# A nanobody against a Deinococcus DUF4258 protein

The target is a DUF4258 domain-containing protein from Deinococcus: MNAAFDFTTEAVLDWEIEQIHRALDQGQLLFSRHALNELFNDALTEDEALDAISFYDHVSKDFPNNEQGRAAGINFEQTVERGTLRVKVGWRGNYLVITSMIL

The starting binder is a 119-residue nanobody: QVQLVESGGGLVQPGGSLRLSCAASGSSSRAIYMGWYRQAPGEQRESVASMNLYGRAKYADSVKGRFTISRDNAKNTVALQMNSLKPEDTAVYYCHAKYIYGGESQDYWGQGTQVTVSS

The two are predicted to dock like this:
């Protein structure tokens, strides 16, 4: 069974956040190619993305939506001077990956 | 509710060091991050350093390499080691803690401790 988040609830659960933070702390949180392109397009650094995951002021859960091409994930939002940075983390196989970033 | 108590401020000569300490009490939850802000007279409060539960730290550019934040999650405390102090570091330093309840953040602040760097 692939690793996944709990889709029986819209609430972001503590263990879901802890898995992501543990991966971040161990240097095991990867960036998808899409997320790297978004960094370049918005003139963001990788550290700014990791800061949003670490110093967020809001979290939310995305359920999968195949009609919109939206993958499941946890969004971390941080208010910064340039606006609100929203960083999404999802499972890709057995790896946690930053899958999108929106400013 | 959550209370933050700072200590360790004072008067020091340029090039000196101070260590600030802050303890959080009044919640069974741990802060998702804790840190320090400062405010000089006539200026806006600015972030100095923050640390999340897992030890990732963020620093203002003006203090990188001179200040070190540390955190003891078991005691719910955060400390700021300030080395190579400059007159420009003179400010009231505020302890800050952020908690998340039901996906929404709440910020808590200490009363502040004065740091004065002067000859």
């Amino acid at each position: 069974m692939n690793a996944a988040f709990d889709f029986t609830t819209e609430a972001v659960l503590d263990w879901e956040i802890e898995q992501i933070h543990r991966a971040l702390d161990q240097g095991q949180l990867l960036f998808s190619r899409h997320a790297l392109n978004e960094l370049f397009n918005d003139a963001l650094t990788e550290d700014e993305a990791l800061d949003a995951i670490s110093f967020y002021d809001h979290v939310s859960k995305d359920f999968p939506n195949n009609e919109q091409g939206r993958a499941a994930g946890i969004n971390f939002e941080q208010t910064v001077e340039r606006g609100t940075l929203r960083v999404k983390v999802g499972w890709r196989g057995n790896y946690l990956v930053i899958t999108s970033m929106i400013l | 509710q959550v209370q933050l108590v700072e200590s360790g401020g004072g008067l020091v000569q340029p090039g000196g060091s101070l260590r600030l300490s802050c303890a959080a009490s009044g919640s069974s939850s741990r802060a998702i991050y804790m840190g320090w802000y400062r405010q000089a007279p006539g200026e806006q409060r600015e972030s100095v350093a923050s640390m999340n539960l897992y030890g990732r730290a963020k620093y203002a550019d003006s203090v990188k390499g001179r200040f070190t934040i540390s955190r003891d999650n078991a005691k719910n405390t955060v400390a700021l080691q300030m080395n190579s102090l400059k007159p420009e570091d003179t400010a009231v330093y505020y302890c800050h803690a952020k908690y998340i309840y039901g996906g929404e953040s709440q910020d808590y602040w200490g009363q502040g401790t004065q740091v004065t760097v002067s000859s």

The site runs from the target's helices, which present His21, Asp47, Leu50, Asp51 and Ser54, across a loop bearing Phe55 and Tyr56, to a strand carrying Asp57, His58 and Val59. The binder's CDR2 faces the helices, CDR3 follows the strand, and all three CDRs meet the aromatic loop. Numbering is sequential along each chain, not by an antibody scheme.

All structures and binding changes here are computed, not measured. Each trial is compared with the baseline, the best design up to that point.

## The acidic helix and the aromatic loop

In the first trial, R56G leaves the nanobody a weaker predicted binder. Its CDR2 Arg56 forms salt bridges with the target's Asp47 and Asp51, hydrogen-bonds to the Asp47 backbone and lies against Leu50. Glycine offers neither charge nor reach, which probably explains why the variant cannot be placed reliably.

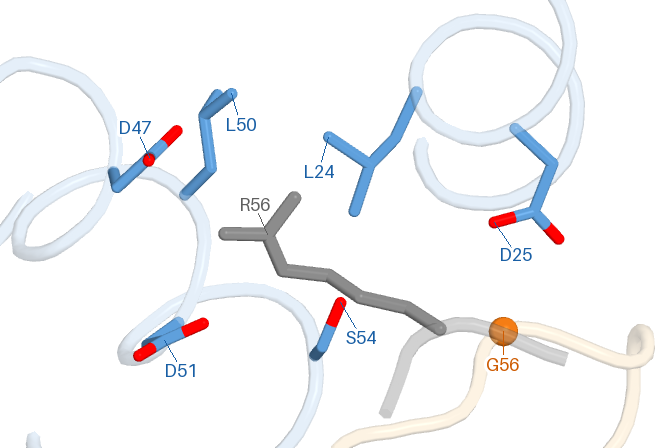
R56G near target Asp47, Leu50 and Asp51, with the old side chain gray, the new one orange and the target's residues blue. In every panel, a dashed line is a polar contact in that particular model; some don't hold up in repeat predictions, and the text doesn't count them.

Set against the baseline, Y33N is predicted to bind less well. The binder's Tyr33, in CDR1, rests on the target's Phe55, and with asparagine the pose becomes uncertain. A polar amide may be a poor neighbor for that ring.

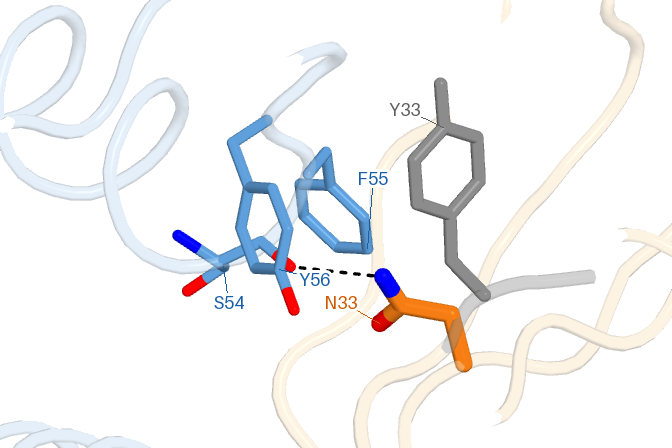
Y33N beside target Ser54, Phe55 and Tyr56.

The S50W, G103W, S105A variant shows poorer modelled binding. In the baseline, the binder's Ser50 touches target Phe55, Gly103 grazes His58 and Val59, and Ser105 hydrogen-bonds to the Asp57 backbone. No dependable pose emerges. Two tryptophans could well crowd the interface, but the three swaps cannot be separated.

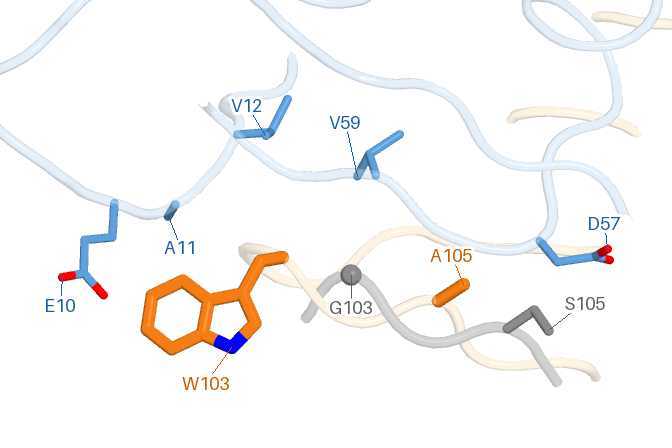
G103W and S105A with target Glu10, Asp57 and Val59.

R56Y, assessed against the target, gives a predicted loss in affinity. Tyrosine keeps a large side chain at this binder position but cannot form salt bridges with the target's aspartates, and the pose is unresolved. Taken with glycine, this suggests that charge matters more than bulk.

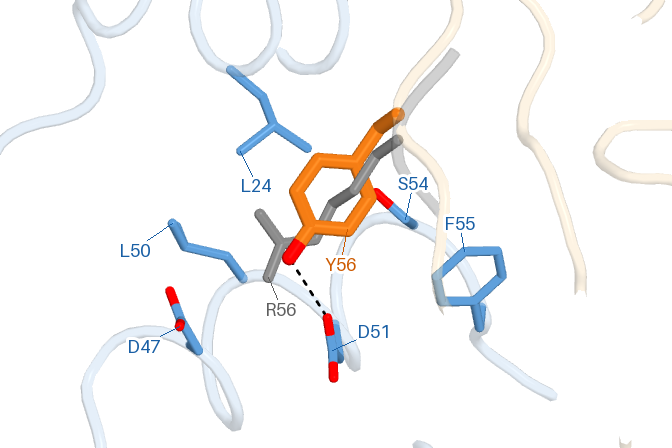
R56Y among target Asp47, Leu50, Asp51 and Phe55.

## CDR3 and the target strand

Owing to G103R and E104R, the modelled complex weakens. The binder's Gly103 and Glu104 only brush the target strand around His58, and the double arginine variant finds no clear placement. Positive charge is evidently no general recipe, even on this acidic target; two long side chains may fit this turn badly.

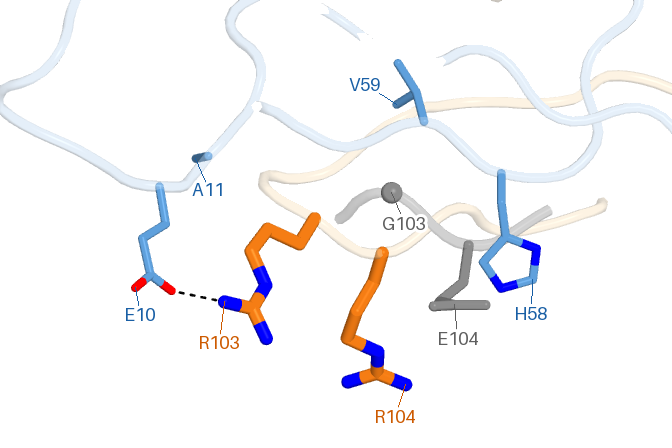
G103R and E104R near target Glu10, His58 and Val59.

As a result of G103S and E104D, predicted affinity increases. Glancing contacts become hydrogen bonds: the binder's Ser103 bonds through its backbone to target His58 and Val59, and through its hydroxyl to the Val59 backbone, while Asp104 bonds to His58. The binder's Ser105 also gains a main-chain bond with target Asp57, and Arg56 now reaches Phe55. Short polar side chains seem to let CDR3 lie along the strand, though neither swap can take sole credit. Both enter the baseline.

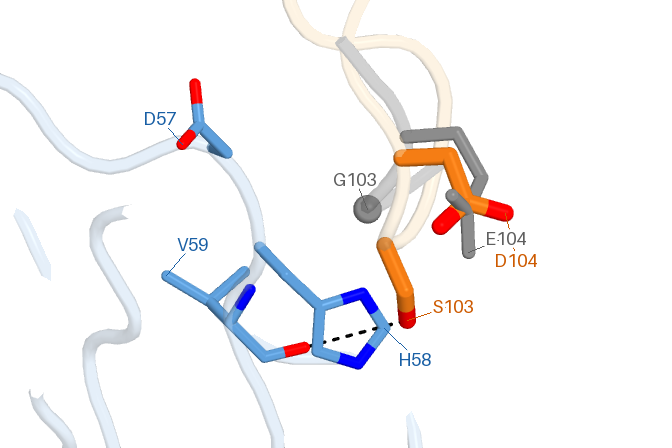
G103S and E104D along target Asp57, His58 and Val59.

## Around the aromatic loop

Tried on this new baseline, R56Y leaves a much weaker predicted binder. The binder's Arg56 still holds target Asp47 and Asp51 while lying against Leu50 and Phe55, and tyrosine again yields no trustworthy pose. The added CDR3 bonds apparently cannot make up for the lost salt bridges.

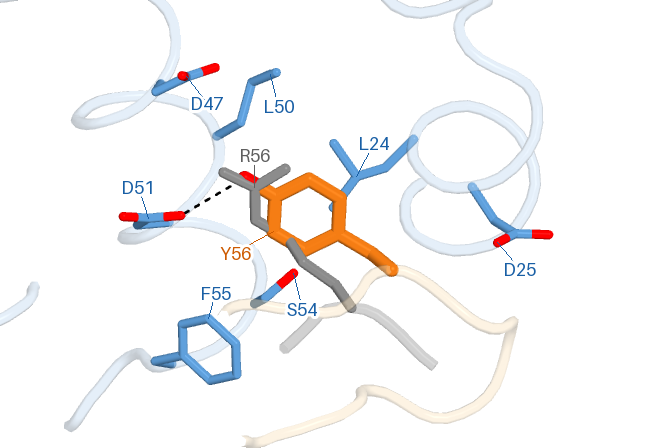
R56Y with target Asp47, Leu50, Asp51, Ser54 and Phe55.

When I100L is set against the baseline, its computed binding is far superior. The binder's Ile100, in CDR3, contacts target Tyr56; leucine keeps that contact and adds Val59. Moving the branch one carbon outward probably lets it span both hydrophobic residues. CDR2 adjusts too: the binder's Arg56 trades its bond to the Asp47 backbone for one to target Ser54, and Asn52 loses its own bond to Ser54. Leu100 is kept.

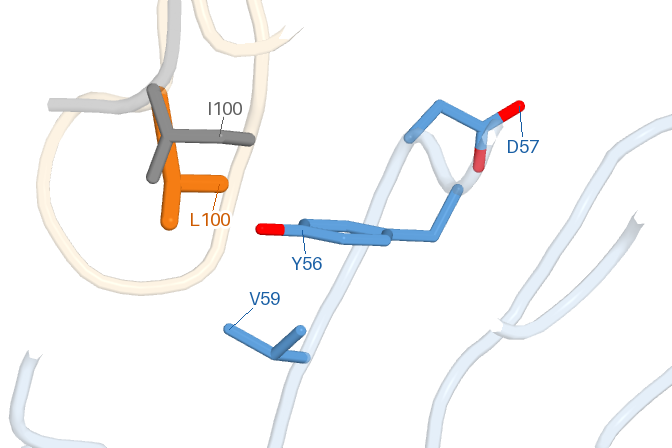
I100L beside target Tyr56, Asp57 and Val59.

The Y33A variant shows better predicted binding and becomes the baseline. The binder's Ala33 touches target Phe55 just as tyrosine did, so the contacts alone do not explain the gain. The ring is dispensable and may have been a tight fit. Asparagine's loss, on an earlier baseline, then looks more like a matter of polarity than of reduced size.

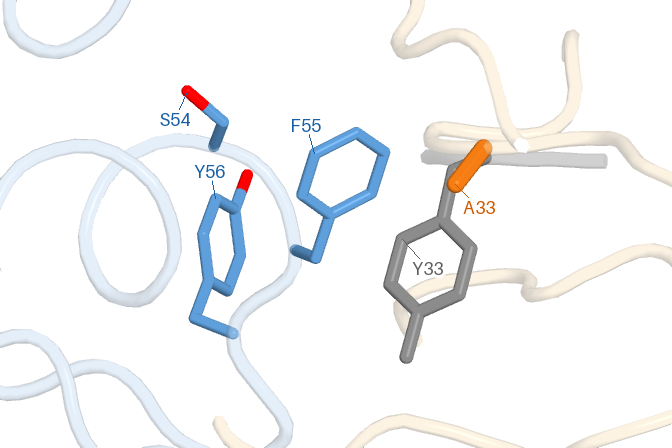
Y33A facing target Ser54, Phe55 and Tyr56.

A33T brings essentially no change in computed affinity. Threonine, which has a methyl group to offer, keeps the contact with target Phe55. The binder's Asn52 gains a hydrogen bond to the target's Ser54 backbone, and Lys98 to the backbone of Phe55 and Tyr56, with no net benefit. Ala33 stays.

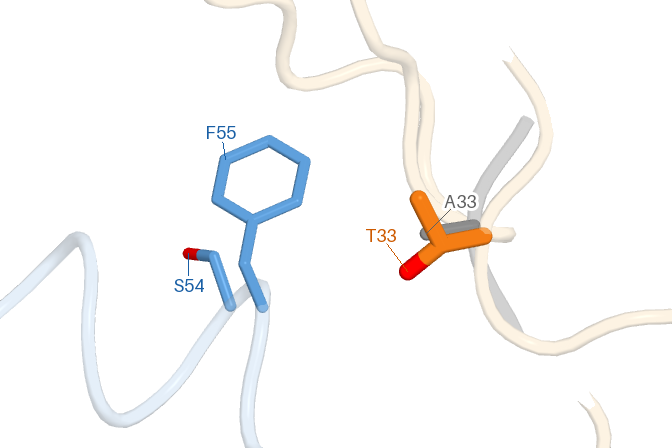
A33T next to target Ser54 and Phe55.

## The helical face and the CDR3 contacts

With I32E, Y54L and S105D together, the modelled complex weakens sharply and loses any well-defined pose. In the baseline, the binder's Ile32 leans on target Tyr56, Tyr54 now covers Ile17, Glu18 and His21, and Ser105 bonds to Asp57. The swaps put one acid against an aromatic ring and another beside an aspartate, and remove a ring from the helical face. Any of these could be responsible.

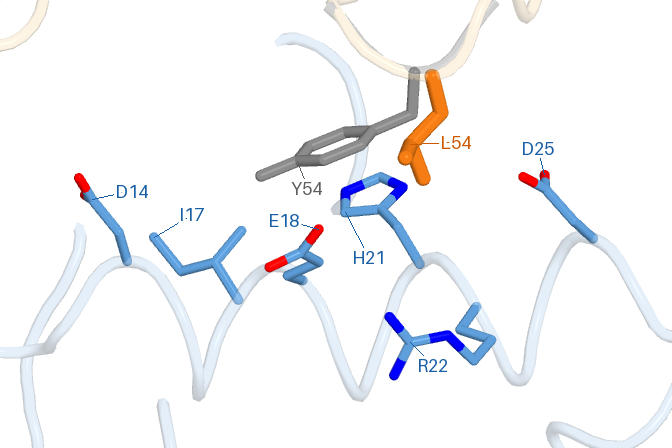
Y54L, with the variant laid onto the earlier design's pose, near target Ile17, Glu18 and His21.

Following I32S and G102F, predicted affinity falls steeply, and the binder's position is uncertain. Serine would give up much of the hydrophobic surface that binder Ile32 offers target Tyr56. Phenylalanine adds bulk and restricts the backbone where Gly102 only skims target Val59. Both explanations remain open.

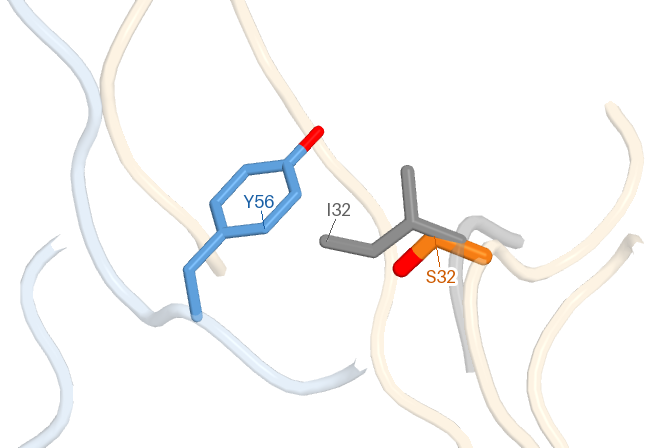
I32S beside target Tyr56.

Y54F, L100I and S103G leave a weaker predicted binder, and each sheds a contact. The binder's Phe54 keeps target Glu18 and His21 but loses Ile17, and Ile100 keeps Tyr56 but loses Val59. Gly103 retains its backbone bonds but has no hydroxyl for target Val59. The binder's Arg56 regains its bond to the target's Asp47 backbone, which does not offset the combined cost.

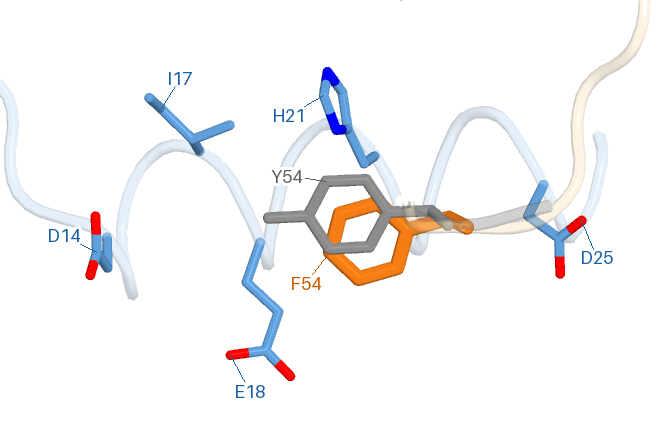
Y54F against target Ile17, Glu18 and His21.

Compared with the baseline, K98I is predicted to be far inferior. The binder's Lys98, at the base of CDR3, forms a salt bridge with target Asp57; with isoleucine, no convincing pose remains. Since this swap comes alone, it argues strongly that the aspartate needs a positive partner.

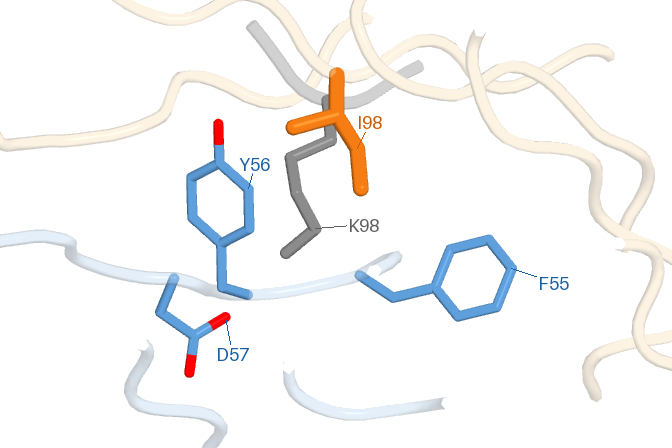
K98I near target Phe55, Tyr56 and Asp57.

The I32V, Y54I, S103E variant shows much poorer modelled binding and cannot be positioned with confidence. Valine shortens the binder's reach toward target Tyr56, and isoleucine removes the ring lying over Ile17, Glu18 and His21. Glutamate replaces the hydroxyl that bonds to the target's Val59 backbone with a long, charged group. Their separate effects are unknown.

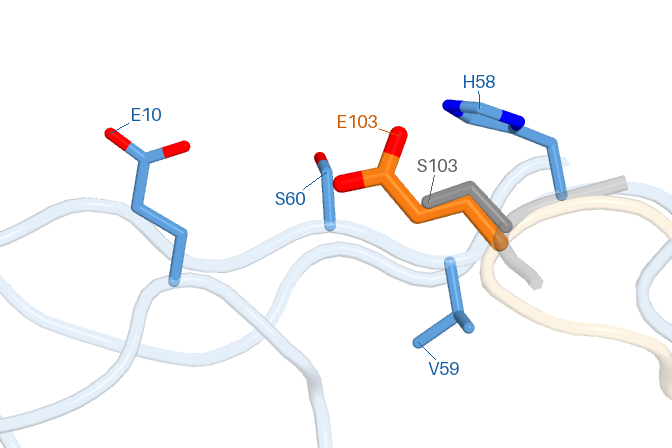
S103E with target Glu10, His58, Val59 and Ser60.

K58L with S103V gives a large loss in predicted affinity, again without a settled pose. The binder's Lys58 lies against target Phe55, a contact leucine might in principle supply, although with less reach and no charge. Valine cannot make Ser103's side-chain bond to target Val59, and its branching may disturb the backbone pairing. Either swap could be the cause.

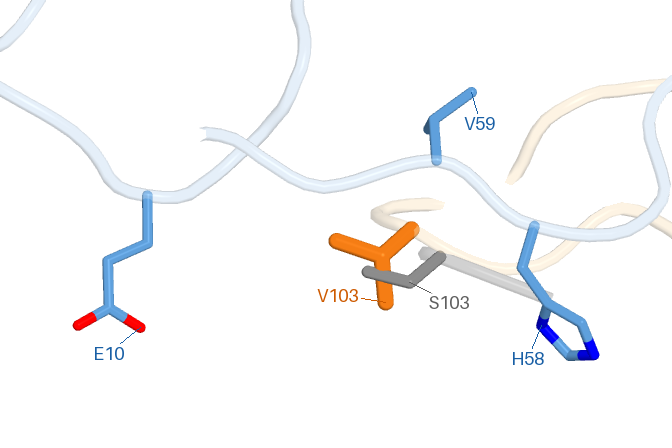
S103V beside target Glu10, His58 and Val59.

Owing to Y54F alone, the computed complex weakens. The binder's ring still meets target Glu18 and His21 but no longer Ile17. Tyrosine makes no evident hydrogen bond here, so its hydroxyl may simply extend its coverage of the helix. This swap could account for at least part of the earlier loss alongside L100I and S103G.

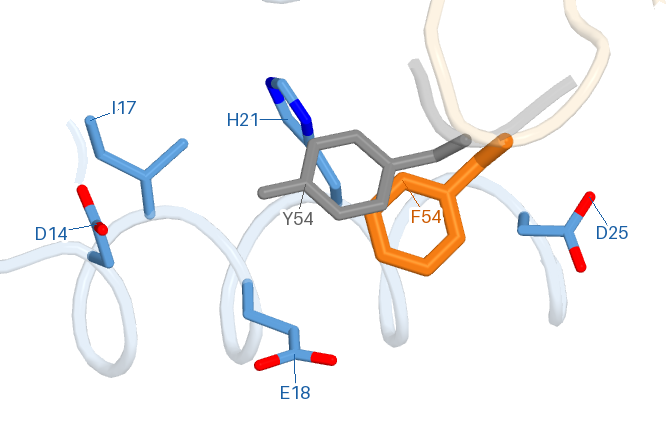
Y54F with target Asp14, Ile17, Glu18, His21 and Asp25.

## CDR1 and the strand edge

As a result of S28T, R30I and S105A, predicted affinity rises. Binder positions 28 and 30, in CDR1, make no lasting target contact before or after. Ala105 loses serine's side-chain bond to target Asp57 but keeps the main-chain bond and the close contact. The binder's Asn52 gains a bond to the target's Ser54 backbone, while Asp107 comes near Asp57, a potentially repulsive pairing. These contacts do not clearly explain the gain, and all three swaps are carried forward together.

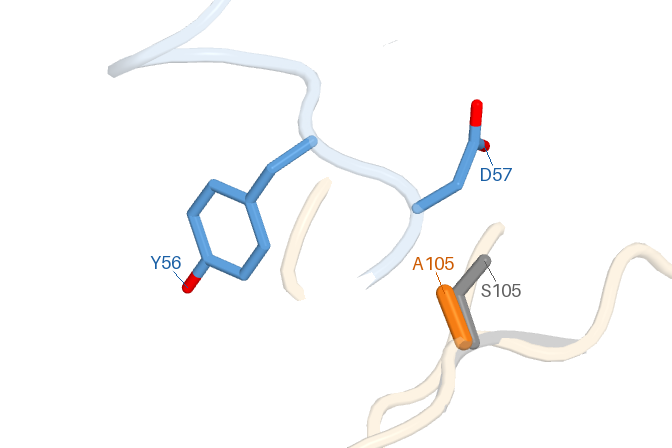
S105A beside target Tyr56 and Asp57.

## What the target wants

The best design carries S28T, R30I, Y33A, I100L, G103S, E104D and S105A. It has a confidently modelled interface and is predicted to bind far better than the starting nanobody.

Its sequence is: QVQLVESGGGLVQPGGSLRLSCAASGSTSIAIAMGWYRQAPGEQRESVASMNLYGRAKYADSVKGRFTISRDNAKNTVALQMNSLKPEDTAVYYCHAKYLYGSDAQDYWGQGTQVTVSS

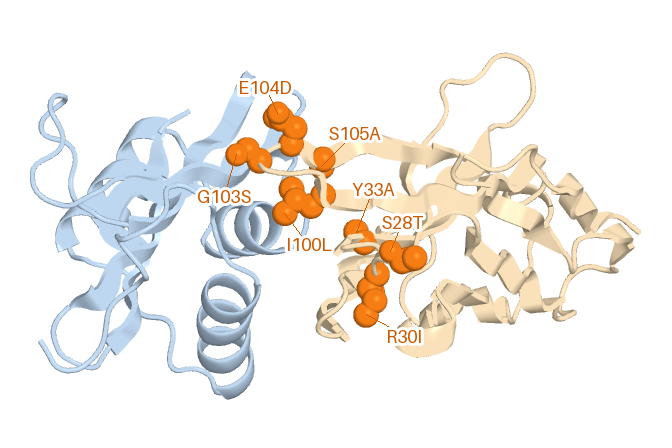
The whole final complex, with the target pale blue, the binder pale orange and side chains that differ from the start as orange spheres.

The predictions favor positive charge at two particular binder positions: Arg56, which in the final design pairs with target Asp51 and contacts Leu50 and Ser54, and Lys98, which pairs with Asp57. On the helical face, they prefer tyrosine to phenylalanine at binder position 54.

Around the aromatic loop, they favor leucine at binder position 100, spanning target Tyr56 and Val59, and a small residue, alanine or threonine, at 33 against Phe55. The binder's Ile32, Ser50 and Lys58 also line this loop and are reasonable to keep, although each was changed only in combination.

Along the strand, the modelled interface relies on backbone pairing with target Asp57 and Val59, supported by short binder side chains: Ser103, Asp104 and Ala105. The predictions weigh against neutralizing Arg56 or Lys98, placing asparagine at 33 and, less certainly, putting bulky, branched or long charged residues at binder positions 102 to 104.